The target was the FeS assembly SUF system protein from Zymomonas.

Target sequence: MSNITETSETPLETPSGENSGEASAYAPRKQDYLEGFTAEKPDKEKLKAEIIETLRDIYDPEIPVNIYDLGLIYDIEIGDDNHVVIKMTLTTPNCPVAGSMPAEIELRVGQIKGVGAVEVELVWDPPWGMDRISDEAKLELGLL

Starting minibinder sequence: MNPEKFTDKGLKIYIKIMDILYEEIKAMEDGELARRYYEYHFKGEHRELELLARREYERRLNQ

In silico complex, binder last:
Amino acid sequence: MSNITETSETPLETPSGENSGEASAYAPRKQDYLEGFTAEKPDKEKLKAEIIETLRDIYDPEIPVNIYDLGLIYDIEIGDDNHVVIKMTLTTPNCPVAGSMPAEIELRVGQIKGVGAVEVELVWDPPWGMDRISDEAKLELGLL
Amino acid sequence: MNPEKFTDKGLKIYIKIMDILYEEIKAMEDGELARRYYEYHFKGEHRELELLARREYERRLNQ
Repeated sequence: MSNITETSETPLETPSGENSGEASAYAPRKQDYLEGFTAEKPDKEKLKAEIIETLRDIYDPEIPVNIYDLGLIYDIEIGDDNHVVIKMTLTTPNCPVAGSMPAEIELRVGQIKGVGAVEVELVWDPPWGMDRISDEAKLELGLL
Repeated sequence: MNPEKFTDKGLKIYIKIMDILYEEIKAMEDGELARRYYEYHFKGEHRELELLARREYERRLNQ
């Protein structure tokens, strides 16, 4: 935990076609799978998989795609005490479930055996766009 | 996204998404709409939002 030595992960991806002066789109890191460490942290890897499957059971009320494949989940962090922080967005800030979906996620993820406290952080930057839909979901929906 | 390649199902989903996004665009005041359009345009990340914002801005100019 306190042994993170990767301190200069600052290569903001180049902006679309321009590298100078424009802020890169915020791009939360995908959850990192540490290859070869399943034996060291089997609980957290299994827990993350269970969290993801729980999220795949939750659907956007307007678009018939689960919120994970829709690309609404920007990050999932599991701390040493199995405290879970889920950073996510909605398709628009005026989405009718903006007031209720974070609580639903906290409740359902918190029911997973081994999960400690659950916090959902609703963010609006970067805004959601269709390019965040998973390739599998795009193919199934006919968007590829 | 290239709608010409969508299946019939995909086109319906695409239209539904565009309608959802356009409701947000329509709700913006003129100043916010212009600022958001330029943000989308120069970043190049949100093609659908850029198109909708441009269309709505032009619609307002023609009223």

All structures and changes in binding described here were computed, and none was confirmed by measurement.

In this binder, E24->H/G31->S/H41->Q was predicted to boost binding over the starting design. On helix 1, H24 lay against target T92 and P93, as the glutamate had, while positions 31 and 41 on helix 2 made no steady contact before or after. Removing a charge beside that target loop may have helped, but the contacts did not explain the gain, and no single edit could be credited. This mutant, with all three edits, became the working design.

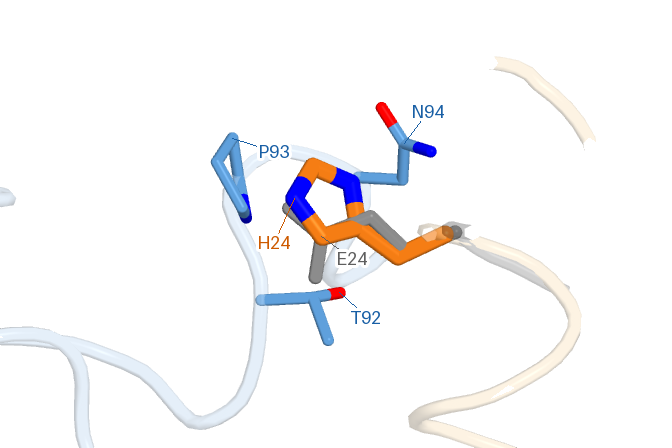
E24->H beside target T92, P93 and N94, with the old side chain in gray, the new one in orange and target residues in blue. Only one of the repeated predictions is pictured each time, with dashes for its possible hydrogen bonds; the description keeps to bonds found in a majority of the models.

Against the target, the L21->R form was predicted to perform far worse than the working design. L21, on helix 1, had rested against target W128, and with arginine there the binder could not be placed reliably. Leucine offers a compact, nonpolar surface to a tryptophan ring, which a long, charged side chain probably could not reproduce. Leucine stayed.

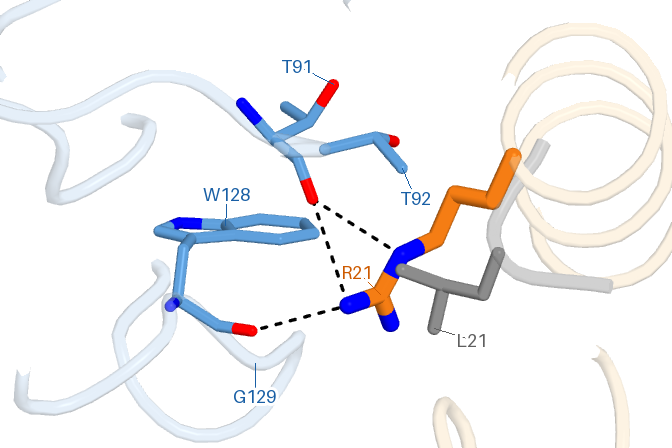
L21->R near target T91, T92, W128 and G129.

H46->E on the binder sent predicted binding down relative to the working design. On helix 3, the histidine had leaned on target P127, whereas the glutamate formed a salt bridge with target R132. Charged groups must shed water to pair up, so the bridge may have been worth less than the packing it replaced. The edit was dropped.

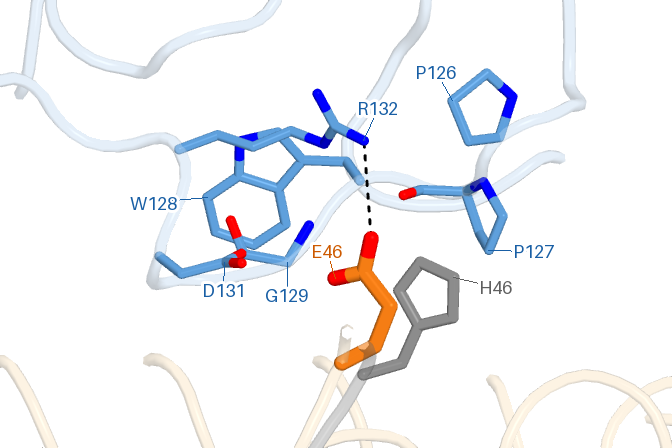
H46->E with target P127, D131 and R132 among the nearby residues.

The modelled grip of the G10->A mutant on the target loosened sharply. G10, on helix 1, had shared a backbone hydrogen bond with target L141; alanine touched target G142 instead. Binder T7 lost its hydrogen bond and packing with that glycine, and binder K9 left target L141. New contacts elsewhere, including a salt bridge from binder R36 to target D125, did not compensate. Even a methyl group seemed too much where the backbones came so close, and glycine was retained.

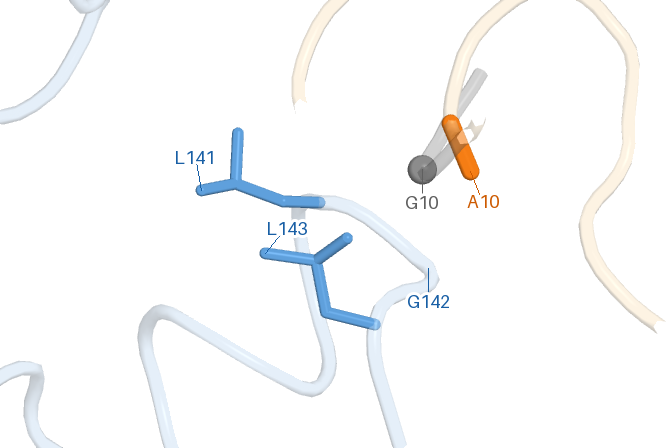
G10->A beside target L141, G142 and L143.

Against the working design, E48->L was predicted to make a much poorer binder. E48, on helix 3, had contacted target M130, and the mutant had no dependable position on the target. Leucine might seem a natural partner for methionine, so that contact alone did not explain the loss. E48 was kept.

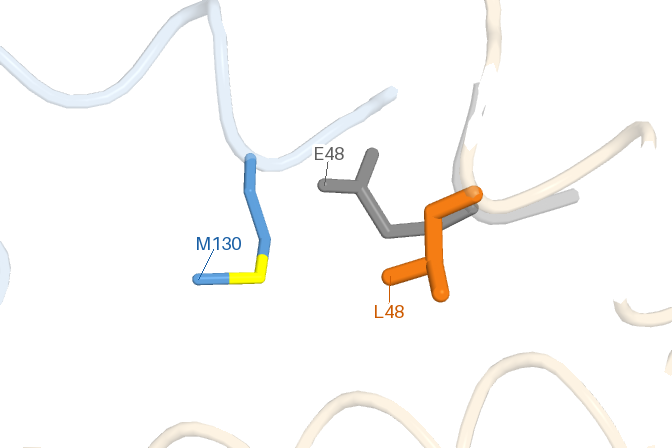
E48->L next to target M130.

In this binder, F6->M boosted predicted binding greatly. Both side chains reached from a binder loop to target L143, but with methionine the binder settled differently. Its H24 gained hydrogen bonds to target E62 and T92, and its L21 met target T91. In exchange, binder K9 and K16 loosened their contacts with target L141 and E62, respectively. The flexible methionine may have allowed a seating that the rigid ring had hindered. F6->M joined the earlier three edits in the working design.

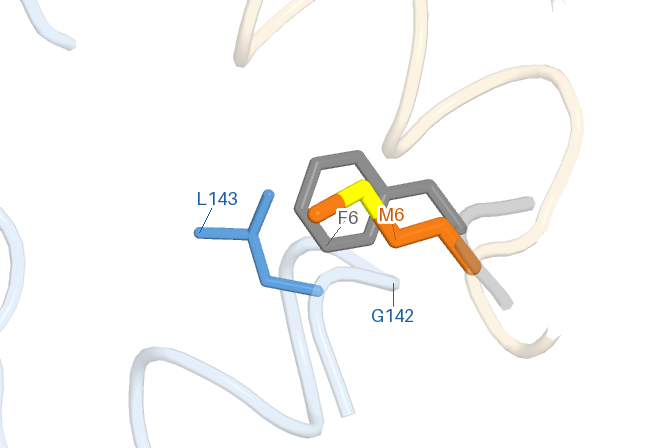
F6->M beside target G142 and L143.

Against the target, the I17->A/L21->Y/Y40->W form was computed to fare far worse than the working design. On helix 1, I17 had nestled among target I63, W128 and M130, and L21 against target T91 and W128; Y40, on helix 2, had met target P127. No reliable complex emerged for the mutant, which was discarded. Shrinking one nonpolar side chain while enlarging two other residues plausibly spoiled the fit.

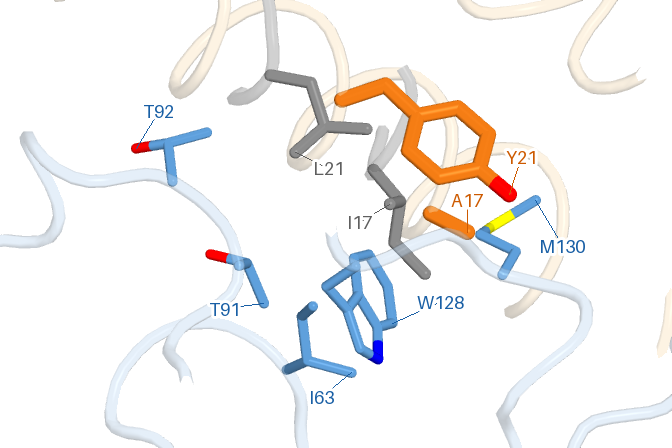
L21->Y and I17->A, laid onto the working design's pose, near target I63, T91, W128 and M130.

H24->Y on the binder lowered predicted binding relative to the working design. Histidine had hydrogen bonded to target E62 and T92 and, through its backbone, to target N94. Tyrosine only lay against target T92, P93 and N94. The binder also shifted, its T7 moving from target G142 to L141 and its L21 leaving target T91. The smaller ring, with its two nitrogens, probably suited this polar spot better, and it stayed.

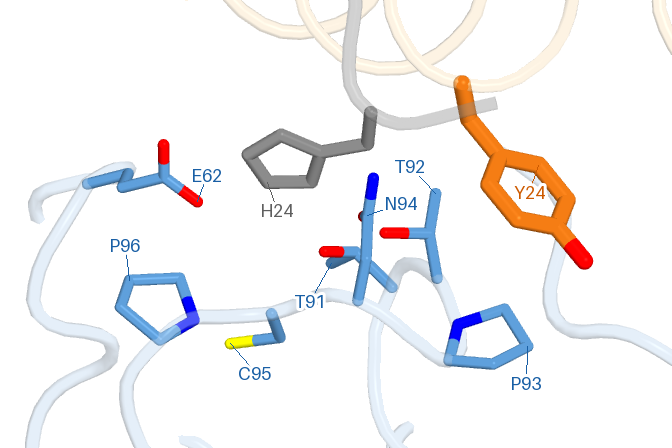
H24->Y with target E62 and the loop from T91 to P96.

The predicted grip of the M1->V/M28->I/Y40->I mutant weakened greatly. In the binder's loops, M1 had covered target M130 and L143 while valine merely grazed L143, and I28 kept target P93 but lost N94. On helix 2, I40 still met target P127. Binder I17 also lost target W128, although binder R36 gained a salt bridge to target D125. The shorter, branched side chains may have lacked reach, but their effects could not be separated. None was kept.

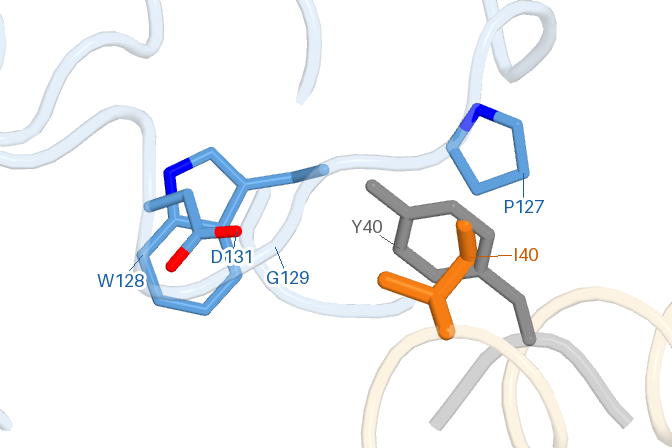
Y40->I near target P127, W128, G129 and D131.

Against the working design, G10->R/I25->V/M28->Y was expected to give a far poorer binder. Arginine pressed on target L141 and G142, which glycine had only brushed, and the binder moved, breaking the backbone bond from its T7 to target G142. Binder V25 lost a faint contact with target T92, and Y28 traded target P93 and N94 for a glancing touch on P127. The loss at T7 echoed G10->A and suggested crowding again, though the other edits may have contributed. The mutant was set aside.

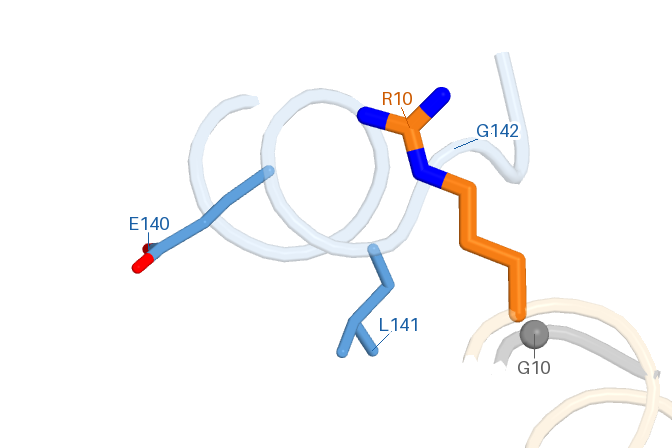
G10->R beside target E140, L141 and G142, with the old binder laid onto the new pose.

In this binder, H24->Y/I25->N/Y40->W reduced computed binding severely. Y24 again lacked the histidine's hydrogen bonds, N25 made no steady contact, and W40 met target G129 instead of P127. Binder L21 came away from target T91 and W128, and binder Y37 lost its hydrogen bond to target W124. Since H24->Y alone had cost less, one or both of its companions probably deepened the loss. The working design stood.

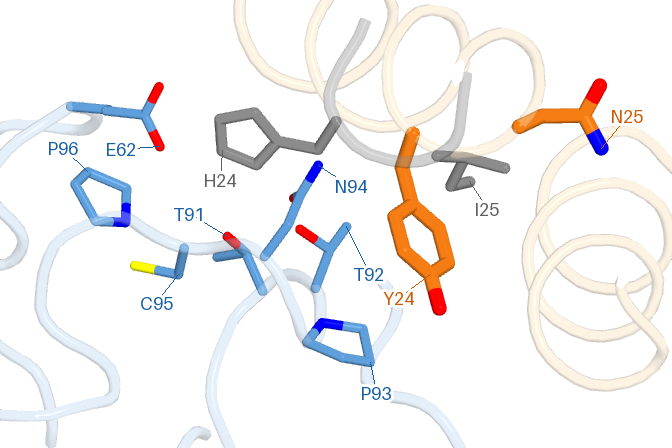
H24->Y and I25->N with target E62 and the loop from T91 to P96.

Against the target, the T7->K/I25->Y/Y37->R form performed much worse in the predictions than the working design. Binder K7 preserved the backbone bond to target G142, and Y25 lay against target T92. On helix 2, however, Y37 had spanned target T92, P93 and P127 and hydrogen bonded to the W124 backbone, whereas arginine found no steady partner. Binder H24 and Q41 also lost hydrogen bonds to target T92 and W128, respectively. Losing the ring at 37 was the likeliest cause, though it was not isolated, and the edits were dropped.

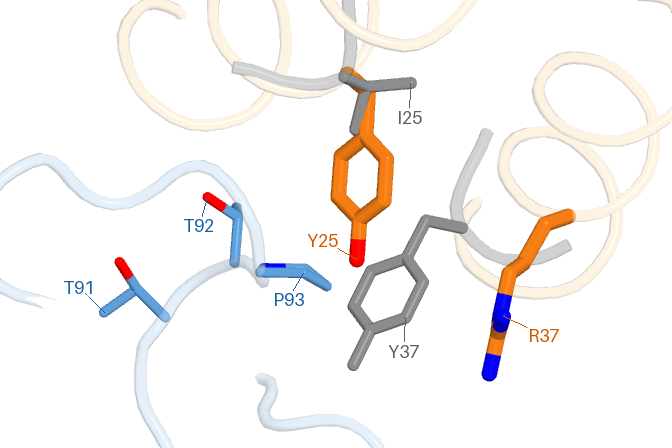
Y37->R and I25->Y near target T91, T92 and P93, with the old binder laid onto the new pose.

L21->Y on the binder drove predicted binding far below that of the working design. Tyrosine left target T91, spread across W128, G129 and M130, and hydrogen bonded to the M130 backbone. The binder shifted, and its H24 lost the hydrogen bond to target E62 and its packing with T92 and N94. The larger residue apparently gained local contacts at the expense of the fit one helical turn away. Leucine remained.

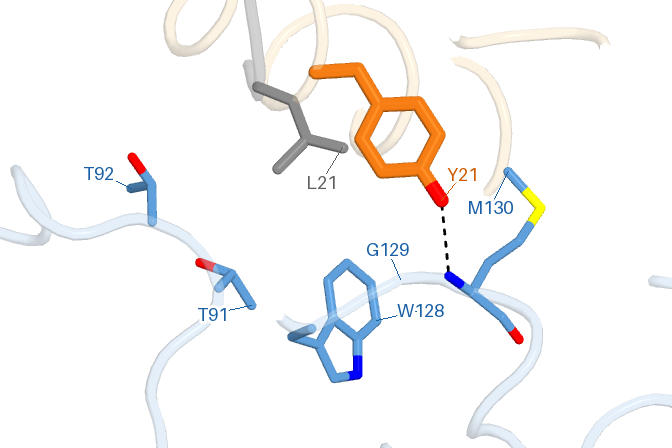
L21->Y among target T91, T92, W128, G129 and M130.

The computed grip of the M1->I/M6->H/G10->I mutant slackened drastically. Both binder methionines had rested on target L143, with M1 also reaching target M130, while G10 had skimmed the target from L141 to L143. The mutant could not be positioned with confidence and was not kept. Bulk at position 10 was a reasonable suspect given the alanine result, but replacing the methionines may also have mattered.

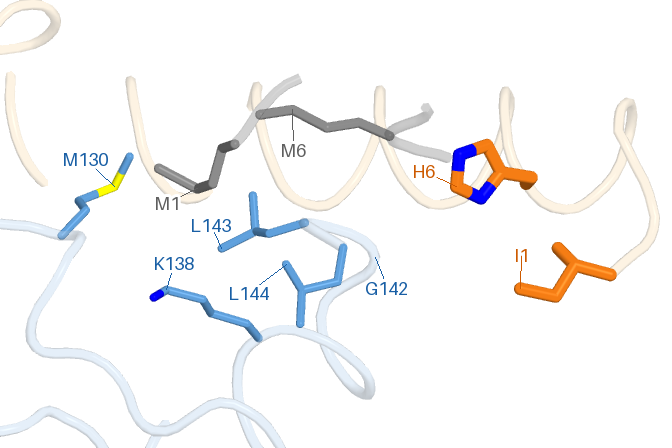
M1->I and M6->H, laid onto the working design's pose, near target M130, G142 and L143.

Against the working design, T7->Q/I13->M/K16->H was predicted to leave a far weaker binder. On helix 1, M13 added target P64 and L143 to the isoleucine's contact with L141, and H16 hydrogen bonded to the backbone of target E62, which lysine had scarcely reached. But Q7 lost target G142, the binder moved, and its H24 gave up the bonds to target E62 and T92. The new contacts seemingly could not repay the altered seating, and all three edits were abandoned.

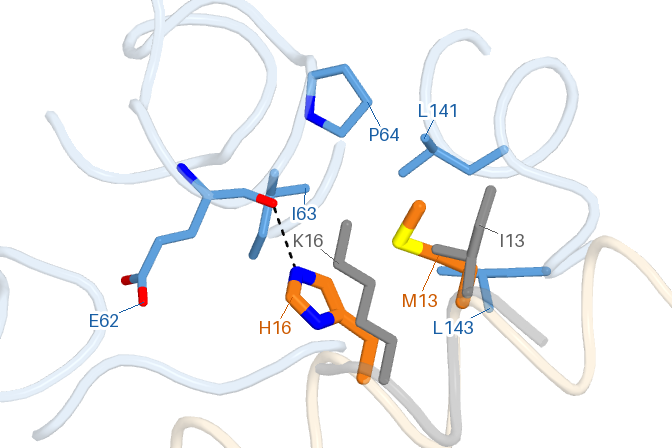
I13->M and K16->H near target E62, P64, L141 and L143.

In this binder, K9->E/L21->F/A27->G was predicted to reduce binding greatly. All three sat on helix 1, where positions 9 and 27 made only faint contact, before and after, with target L141 and N94, respectively. F21 met target T92 in place of T91 and W128. That agreed with position 21 being a poor home for an aromatic ring, although the charge reversal or the helix-weakening glycine could have shared the blame. The working design was unchanged.

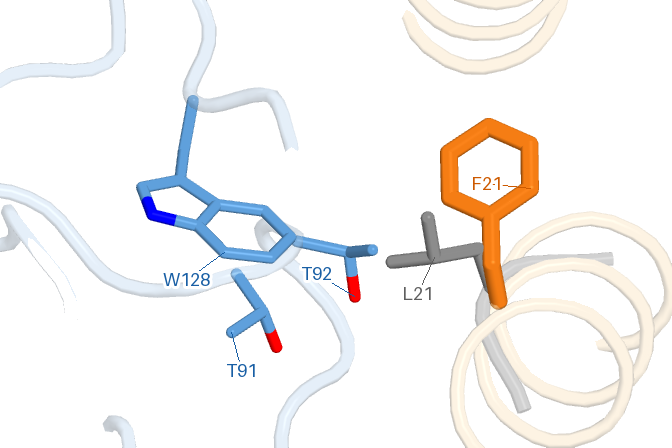
L21->F beside target T91, T92 and W128.

Against the target, the Y37->F form was predicted to perform on a par with the working design. Phenylalanine kept the contacts with target T92, P93 and P127, and lay against W124 instead of hydrogen bonding to its backbone. The ring therefore seemed to matter more than the hydroxyl. With no clear gain, tyrosine stayed.

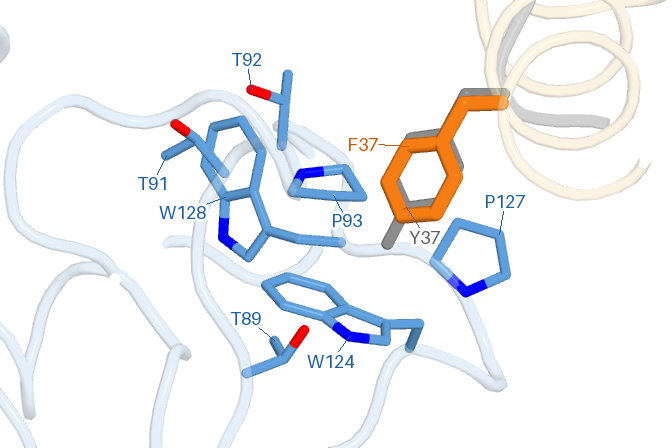
Y37->F among target T92, P93, W124 and P127.

The best design overall carried F6->M/E24->H/G31->S/H41->Q. It was predicted to bind far better than the starting design, through a confidently modelled interface.

Final sequence: MNPEKMTDKGLKIYIKIMDILYEHIKAMEDSELARRYYEYQFKGEHRELELLARREYERRLNQ

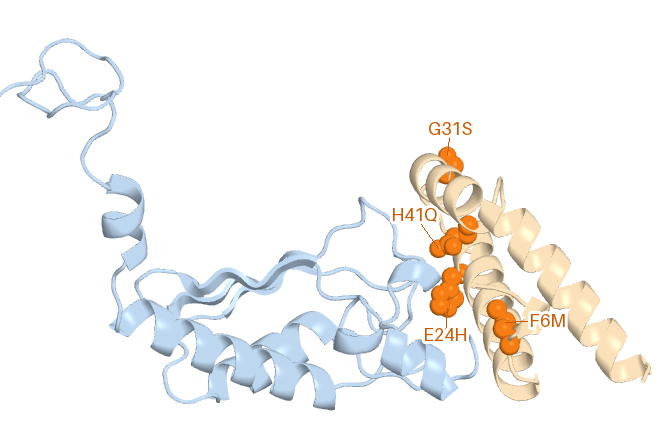
The whole final complex, with the target in pale blue, the binder in pale orange and the side chains that differ from the start as orange spheres.

The predictions favored a binder with closely fitted aliphatic side chains along helix 1: I17 against target I63, W128 and M130, and L21 against target T91 and W128. Beside them, they favored a compact polar ring, H24, hydrogen bonding to target E62 and T92. On helix 2, either tyrosine or phenylalanine served at position 37 against target T92, P93 and P127. Binder M28 on target P93 and N94, Y40 on target P127, and Q41 bonded to the target W128 backbone extended this surface, though none was tested alone.

Near the target's C terminus, the predictions favored a flexible methionine at binder position 6, sharing target L143 with binder M1. They also favored glycine at position 10, which appeared to leave room for the backbone bond between binder T7 and target G142. On helix 3, H46 and E48 were each preferred to the one replacement tried.

They disfavored adding a side chain at position 10, charge or aromatic bulk at 21, tyrosine at 24 and, less certainly, arginine at 37. An extra salt bridge or hydrogen bond was no guarantee of stronger predicted binding, particularly when the contacts of binder T7, L21 or H24 were lost along the way.